# An antibody Fv against the NEAT domain of Listeria hemin/hemoglobin-binding protein 1

The site on the NEAT domain of hemin/hemoglobin-binding protein 1, from Listeria monocytogenes serovar 1/2a, mixes aromatic and aliphatic side chains with histidines and several aspartates. A binder has to cover the nonpolar surface while leaving each nearby charge either a partner or access to water.

Target sequence: LKDGTYSVDYTVIQGDSDSASMANDYFDKPATVTVNGGKSTVSLQVNHSKWITGLWVEGNAVSVTSKNASSDTRKVSFPVSTLSNPVNAKIKVDIDDDDLNYHHEYQIKLRFDEGSAKAL

Starting Fv: VH: QVQLQESGPGLVKPSQTLSLTCSFSGFSLNDETTGVGWIRQPSGKGLEWLAHIYLDGQTAYNPSLKSRLTISKDTSKNQVSLKITSVTAADTAVYFCARSSIFRRTLDSWGQGTLVTVSS VL: DIQMTQSTSSLSASVGDRVTITCRASQSIRNDLNWYQQKPGKAVKLLIYWANKLQSGVPSRFSGSGSGTDYTLTISSLQQEDFATYFCQQYVGSPDTFGQGTKLEIK

Computed backbone of the complex, before any changes:
Amino acid sequence: LKDGTYSVDYTVIQGDSDSASMANDYFDKPATVTVNGGKSTVSLQVNHSKWITGLWVEGNAVSVTSKNASSDTRKVSFPVSTLSNPVNAKIKVDIDDDDLNYHHEYQIKLRFDEGSAKAL
Amino acid sequence: QVQLQESGPGLVKPSQTLSLTCSFSGFSLNDETTGVGWIRQPSGKGLEWLAHIYLDGQTAYNPSLKSRLTISKDTSKNQVSLKITSVTAADTAVYFCARSSIFRRTLDSWGQGTLVTVSS
Amino acid sequence: DIQMTQSTSSLSASVGDRVTITCRASQSIRNDLNWYQQKPGKAVKLLIYWANKLQSGVPSRFSGSGSGTDYTLTISSLQQEDFATYFCQQYVGSPDTFGQGTKLEIK
Repeated sequence: LKDGTYSVDYTVIQGDSDSASMANDYFDKPATVTVNGGKSTVSLQVNHSKWITGLWVEGNAVSVTSKNASSDTRKVSFPVSTLSNPVNAKIKVDIDDDDLNYHHEYQIKLRFDEGSAKAL
Repeated sequence: QVQLQESGPGLVKPSQTLSLTCSFSGFSLNDETTGVGWIRQPSGKGLEWLAHIYLDGQTAYNPSLKSRLTISKDTSKNQVSLKITSVTAADTAVYFCARSSIFRRTLDSWGQGTLVTVSS
Repeated sequence: DIQMTQSTSSLSASVGDRVTITCRASQSIRNDLNWYQQKPGKAVKLLIYWANKLQSGVPSRFSGSGSGTDYTLTISSLQQEDFATYFCQQYVGSPDTFGQGTKLEIK
């Protein structure tokens, strides 16, 4: 992709298969991808922000760029090494209701649909 | 292809224990995020959540009924059971089981329901 | 407990109408709300989850919206099969609670 800003569709898939992850619904679509000097930076929105207590892409914690408490969302930004192959990531999910106690880390991958890219 | 079916006694006398079984197919309790919930509906009234159970054995109960409820599972038979002790006429209802998701907090597939009447 | 109020218990409409059904929470639930459809003799169906996401297999004429305490289910062009009772559900607090339901009837 040439330098610029694009809307790009993506799917969150399981770390060990090409099947969609249960975590996929936490990630709003599409993503925004900014290409500058051949480097790609992804910006996207996560819903259920209170449950998503960690997100790492290629080993690095994502940057939080904004939060919206009324909709329980946040926007994150992170570099990616490629848009052509699935990108390794990890998500931490903490759901802590009165009687329900769920705490788990998942290996996931971000699979971008490069063919869906639309200049913004 | 997800199916759930409730079975129960139809008629129970006051002060006895009501036992219900949910038999399901098209999914299993092998996934930590999948569970089965019980919901009831008295005639002409709204829905009341009773309990959930998940693969890891975590349970959640409606606090107003917790002292009378026991939910359990038999993963090898794809069955979940609910017991309600010391029943009264107020426990007369249609009882539903449903597949629950901890990730979505949804009841995404329901059984047809089974009527239980508490009468002397 | 978080109470869910569906202020309209019954609503009459004709095929082709745009219909809205409302649900109000006693406190902010941050879009942690689902909508269900119930027909006599049929299994309850999940329509909308997380306030505005359409469940797989549900027709696109159904949509959800709202935030904070106020939520709506919209049917953009009512079909014969849509006459049913509709419930909202919150899952922010324990216990999970449902609205009392809104029955949608043929005018």

All structures and binding effects described here are computed, not measured. Numbering runs sequentially along each chain and follows no antibody scheme. Binder residues carry VH or VL, and unprefixed residues belong to the target. Each round modifies the parent sequence, meaning the best design so far.

## CDR-H2 and the light-chain face

Round 1 tests VH Q58Y + VL W50T. VH Gln58 hydrogen-bonds to the Asn101 backbone, and VL Trp50 lies against Asp25, Tyr26, Asn47 and His48. With these changes, the complex is predicted to form less readily, so the parent stays. The variant cannot be placed reliably, though threonine probably covers much less than the indole does.

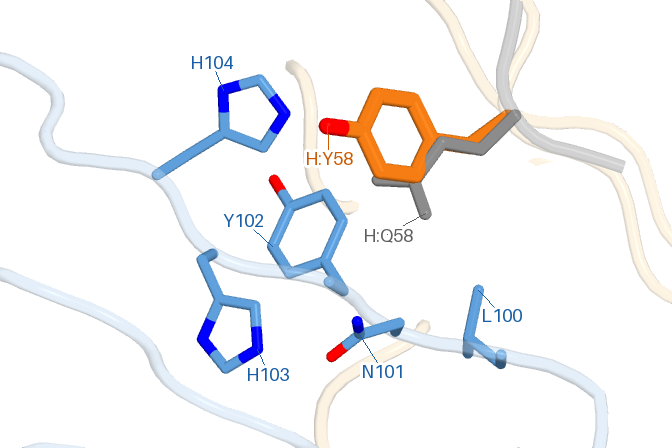
VH Q58Y near Leu100, Asn101 and Tyr102, with the old binder overlaid on the new pose, the old side chain gray, the new orange and target residues blue. Here and below, any dashes link polar atoms that lie close in one sampled model; the description keeps to bonds found in a majority of the models.

Round 2 makes VH A60Y + VL D32E. VH Ala60 grazes Asp99, while VL Asp32 hydrogen-bonds to His48. The pair weakens the predicted interaction and is dropped. No dependable pose emerges, so crowding by the larger side chains is only a guess.

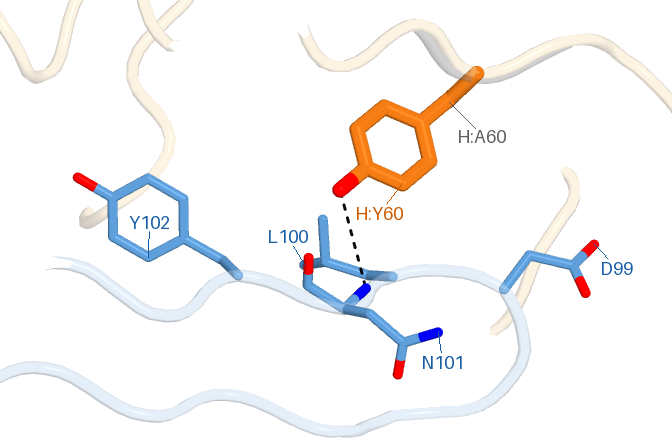
VH A60Y near Asp99 and Leu100, with the old binder overlaid on the new pose.

## The nonpolar patch and its rim

Round 3 brings VH Q58L + VH F103I. VH Gln58 bonds to Asn101, and VH Phe103 sits among Met22, Ala23, Tyr26, Val93, Tyr102 and Tyr106. This variant is predicted to bind more tightly and becomes the parent sequence. VH Leu58 meets Leu100, while VH Ile103 retains Met22, Tyr102 and the hydrogen bond from its own backbone to Tyr26. An aliphatic group may fit the patch more comfortably, but either change could be responsible.

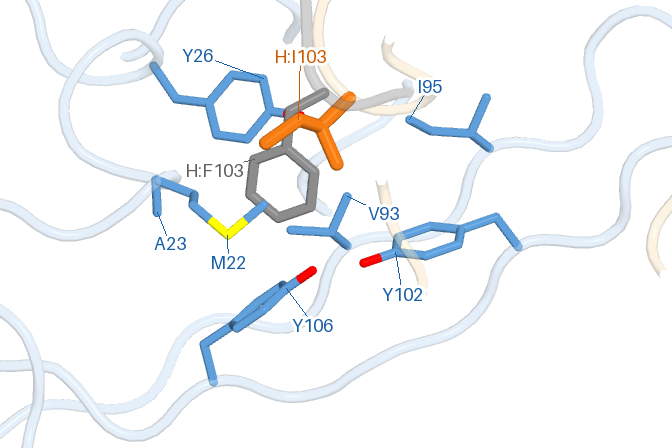
VH F103I among Met22, Tyr26, Tyr102 and Tyr106.

Round 4, VL D96W, replaces an aspartate lying close to Asp98. The complex is expected to form slightly more readily, and the change is carried forward. VL Trp96 only brushes Asp98, suggesting that relief of charge repulsion matters more than new packing.

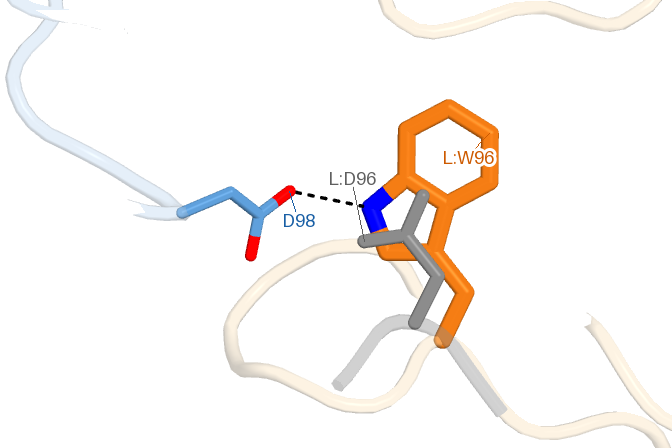
VL D96W beside Asp98.

Round 5 tries VH S100E + VL R30S. VH Ser100 has no lasting target contact, and VL Arg30 rests against the similarly charged Lys50. The changes weaken the modelled interaction and are discarded. Neither new residue engages the target, while VH Ile102 loses Leu100 and VH Ile103 loses Tyr102, so the glutamate may disturb CDR-H3.

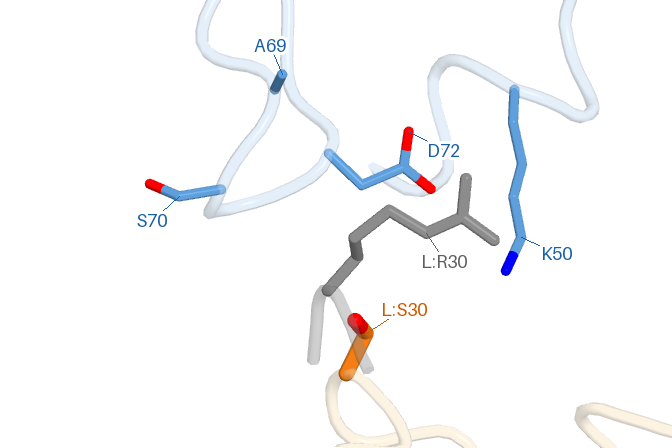
VL R30S near Lys50 and Asp72.

Round 6, VH E32T, alters a residue that leans on Tyr102. Taken alone, it is predicted to leave binding about as tight, and the parent stays. Threonine scarcely reaches Tyr102, so that packing probably contributes little.

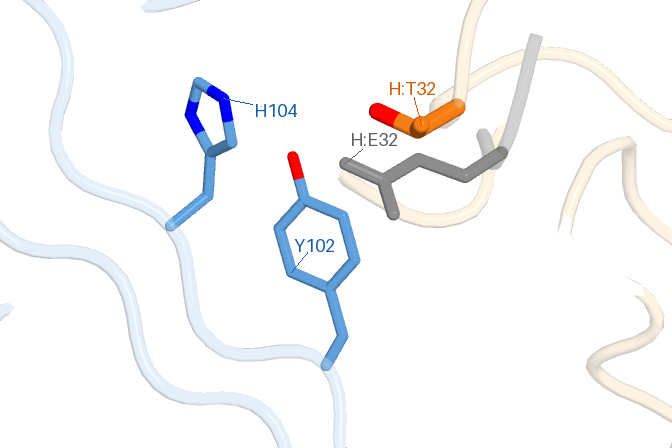
VH E32T near Tyr102 and His104.

## CDR-H2 along the target strand

Round 7 pairs VH L58K + VH A60S, whose old side chains now just skim Leu100 and Asp98, respectively. The modelled complex forms about as readily, and neither change is kept. The lysine lies against Leu100 and the serine hydrogen-bonds to Asp99, perhaps only repaying the cost of displacing water.

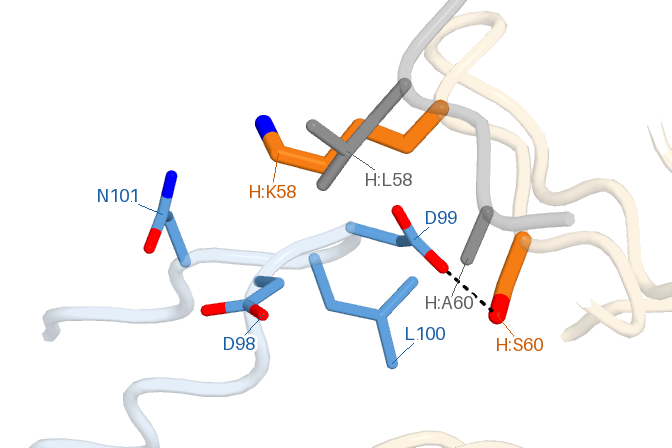
VH L58K + VH A60S beside Asp98, Asp99 and Leu100.

Round 8 makes VH L55Y + VH L58Q. VH Leu55 has no consistent partner, and VH Leu58 grazes Leu100. The pair strengthens the predicted interaction and enters the parent sequence. VH Tyr55 packs against Tyr102 and hydrogen-bonds to His104, while the restored VH Gln58 regains the Asn101 backbone. Both plausibly help secure CDR-H2 along this strand.

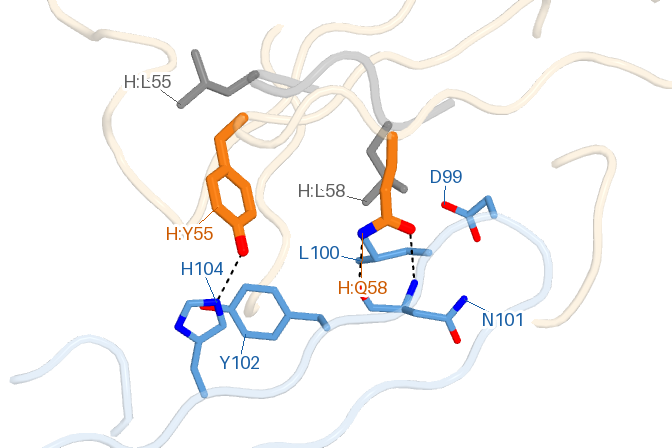
VH L55Y + VH L58Q beside Asn101, Tyr102 and His104.

## CDR-H3 and the target helices

Round 9 tests VH R104H + VL Y49H. Both old residues engage Asp25, the arginine through a salt bridge and the tyrosine through a hydrogen bond. The variant is expected to bind about as tightly, so the parent stands. VL His49 preserves the hydrogen bond, and VH His104 packs against Met22 and bonds to its backbone, possibly offsetting the lost salt bridge.

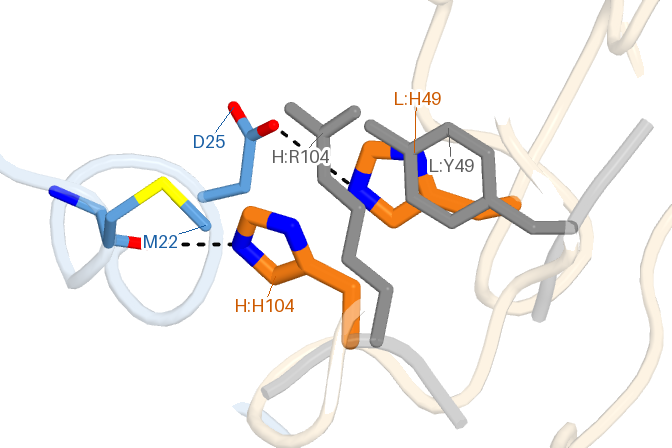
VH R104H + VL Y49H near Met22 and Asp25.

Round 10 introduces VH I103L + VL Y91F. VH Ile103 touches Met22, Tyr26 and Tyr102, and VL Tyr91 rests on Trp51. The complex is predicted to form more readily, and both changes are carried forward. VH Leu103 trades packing on Tyr26 for Tyr106 while keeping its backbone hydrogen bond, and VL Phe91 stays on Trp51. A better aliphatic fit, removal of a hydroxyl from nonpolar surroundings, or both could explain the gain.

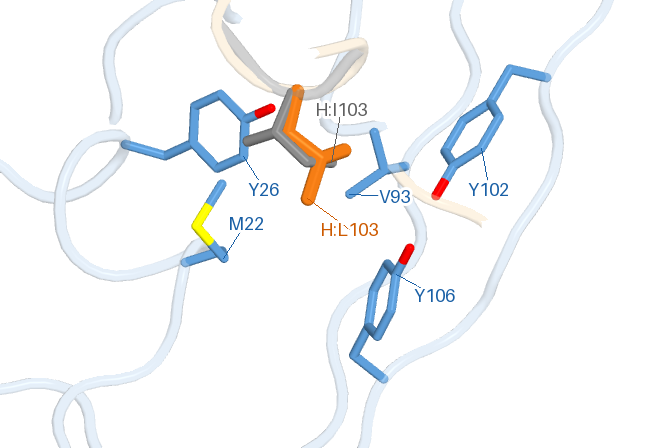
VH I103L among Met22, Tyr26, Tyr102 and Tyr106.

## The CDR1 loops

Round 11, VH E32D, shortens a residue that now hydrogen-bonds to His104 and, through its backbone, to Tyr102. The change leaves the predicted interaction essentially alone and is not adopted. Aspartate makes the same contacts, so either length seems to serve.

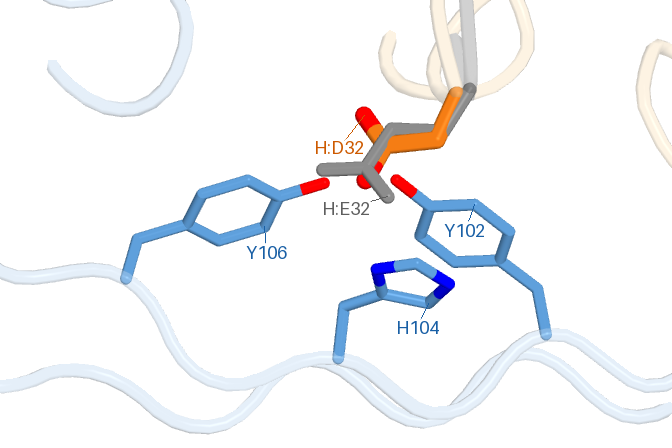
VH E32D near Tyr102, His104 and Tyr106.

Round 12 tries VH N30T + VL R30I. VH Asn30 has no stable target contact, whereas VL Arg30 now bonds to the Ala69 backbone and touches Asp72. Predicted binding is about as tight, and the parent stays. The threonine remains unengaged and the isoleucine meets Ser71, suggesting that the arginine's contacts are replaceable.

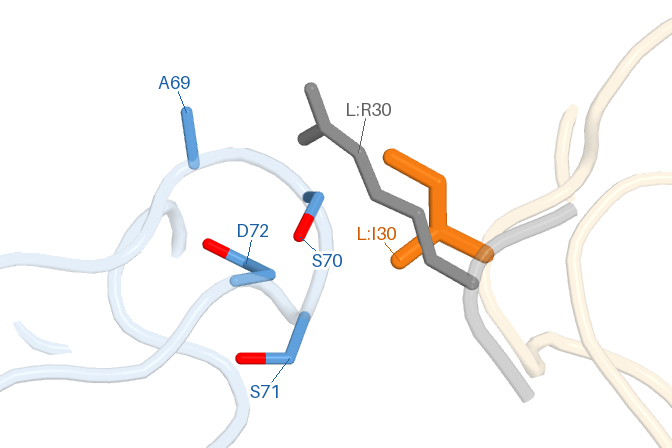
VL R30I beside Ala69, Ser71 and Asp72.

Round 13, VL R30G + VL G93S, changes that same arginine and a glycine without a regular partner. The complex is expected to form about as readily, leaving the parent unchanged. VL Gly30 loses contact and VL Ser93 brushes Asp98. New bonds to Asp99 from VH Tyr54 and VH Arg105 may compensate.

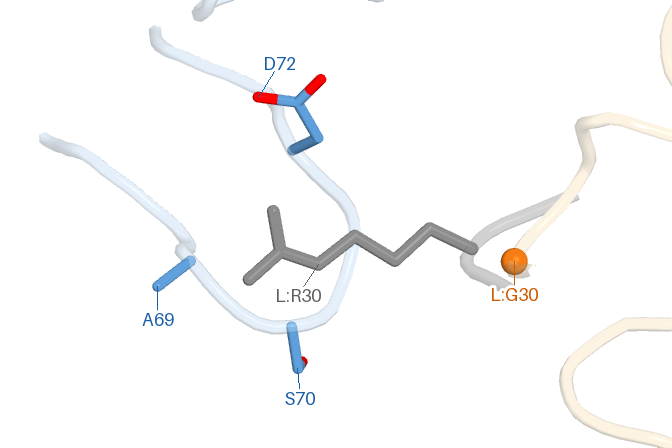
VL R30G near Ala69, Ser70 and Asp72.

## Aromatic and charged contacts across the site

Round 14 makes VH Q58F + VL W50M. VH Gln58 bonds to the Asn101 backbone, and VL Trp50 covers Asp25, Tyr26 and His48. The pair greatly weakens the predicted interaction and is dropped. VH Phe58 lies on Leu100 and Asn101 without the hydrogen bond, VL Met50 retains only His48, and VL Phe91 loses Trp51. Since the gain in round 3 comes without VH Gln58, the missing indole is the likelier cause, though it is never tested alone.

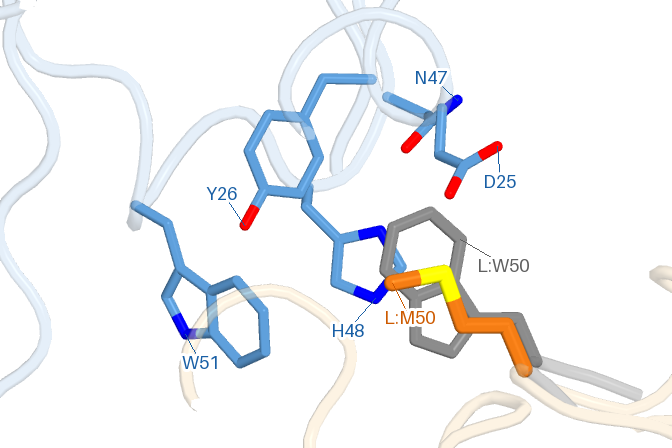
VL W50M near Asp25, Tyr26 and His48.

Round 15 tests VH Q58K + VH R104F, replacing the partners of the Asn101 backbone and the Asp25 carboxylate. The variant is predicted to bind less tightly, so the parent stays. The lysine contacts Leu100 and Asn101, the phenylalanine contacts Met22 and Asp25, and VH Tyr55 loses its bond to His104. Packing apparently fails to replace the lost polar interactions.

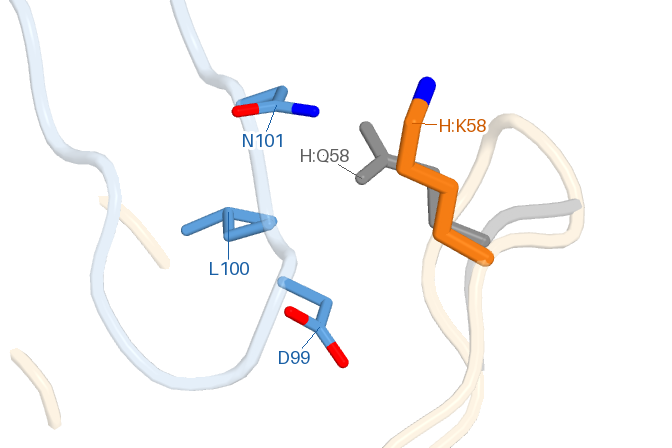
VH Q58K beside Asp99, Leu100 and Asn101.

Round 16 brings VH Y55F + VL F91Y. VH Tyr55 touches Tyr102 and bonds to His104, while VL Phe91 rests on Trp51. The modelled complex forms about as readily, and the parent is retained. VH Phe55 packs against Tyr102 and His104, and VL Tyr91 skims Trp51 and Asp97. The ring at VH position 55 may matter more than its hydroxyl, unless the changes offset each other.

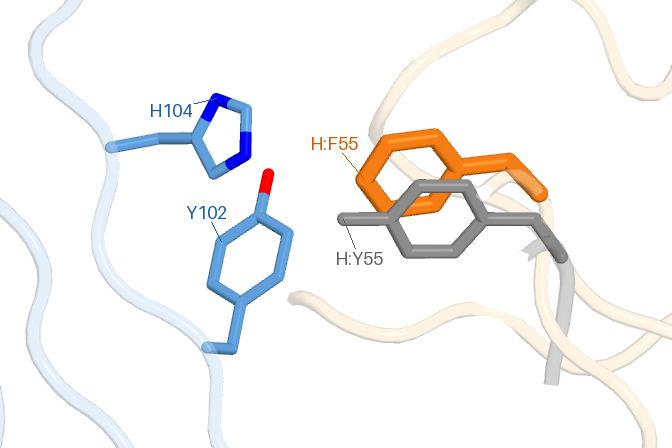
VH Y55F beside Tyr102 and His104.

Round 17 pairs VH Y55L + VL R30N. The tyrosine engages Tyr102 and His104, and the arginine engages Ala69 and Asp72. These changes sharply weaken the computed interaction and are discarded. VH Leu55 holds no steady contact, VL Asn30 meets Ser71, and VH Glu32 loses its backbone bond to Tyr102. Rounds 12 and 13 tolerate removal of VL Arg30, which points toward the lost ring, although round 5 leaves room for a VL contribution.

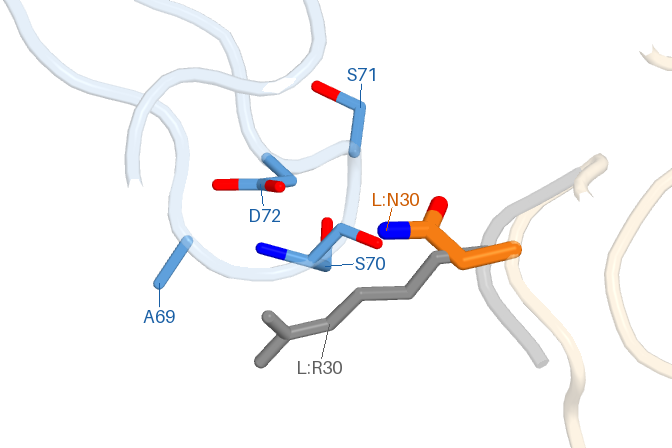
VL R30N beside Ala69, Ser71 and Asp72.

Round 18 tries VH Y55F + VH R105F. VH Tyr55 contacts Tyr102 and His104, while VH Arg105 lies on Trp51 and forms a salt bridge with Asp97. The variant is expected to bind less tightly and is not kept. VH Phe55 retains both neighbours, VH Phe105 packs against Trp51, Ile95 and Leu100, and VL Phe91 loses Trp51. Because round 16 tolerates VH Phe55, losing the arginine and its salt bridge is the more plausible cause.

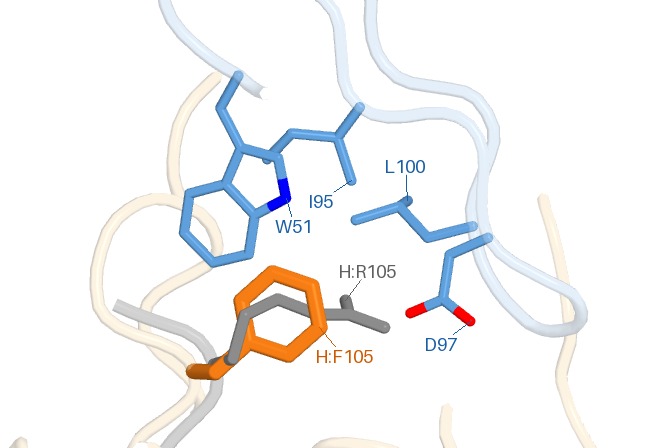
VH R105F among Trp51, Ile95, Asp97 and Leu100.

## The whole interface

The best design is the round 10 variant, which differs from the start by VH L55Y + VH F103L + VL Y91F + VL D96W. It is predicted to bind far better than the starting Fv, and its interface is modelled with confidence.

Final sequence: VH: QVQLQESGPGLVKPSQTLSLTCSFSGFSLNDETTGVGWIRQPSGKGLEWLAHIYYDGQTAYNPSLKSRLTISKDTSKNQVSLKITSVTAADTAVYFCARSSILRRTLDSWGQGTLVTVSS VL: DIQMTQSTSSLSASVGDRVTITCRASQSIRNDLNWYQQKPGKAVKLLIYWANKLQSGVPSRFSGSGSGTDYTLTISSLQQEDFATYFCQQFVGSPWTFGQGTKLEIK

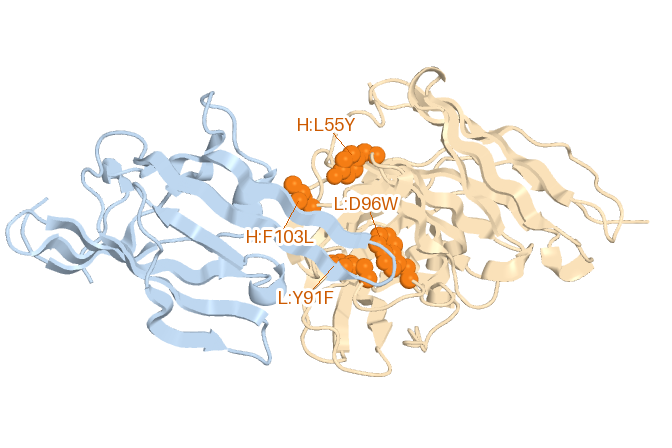
The final complex, with the target pale blue, the binder pale orange and side chains that differ from the start as orange spheres.

The predictions favor an aromatic ring at VH position 55 against Tyr102 and His104, and VL Trp50 across Asp25, Tyr26 and His48. They also favor an aliphatic side chain at VH position 103, best seen as leucine among Met22, Tyr102 and Tyr106, together with VL Phe91 on Trp51. Most of these preferences are inferred from paired changes.

Around that packing, the favored polar contacts are VH Arg105 with Asp97, VH Gln58 with the Asn101 backbone, and VH Arg104 and VL Tyr49 with Asp25, although a histidine pair can replace the last two. VH position 32 and VL position 30 appear more permissive. The predictions argue against putting a carboxylate beside Asp98, giving up the rings at VH position 55 or VL position 50, and trading the CDR-H3 salt bridges for purely nonpolar contact.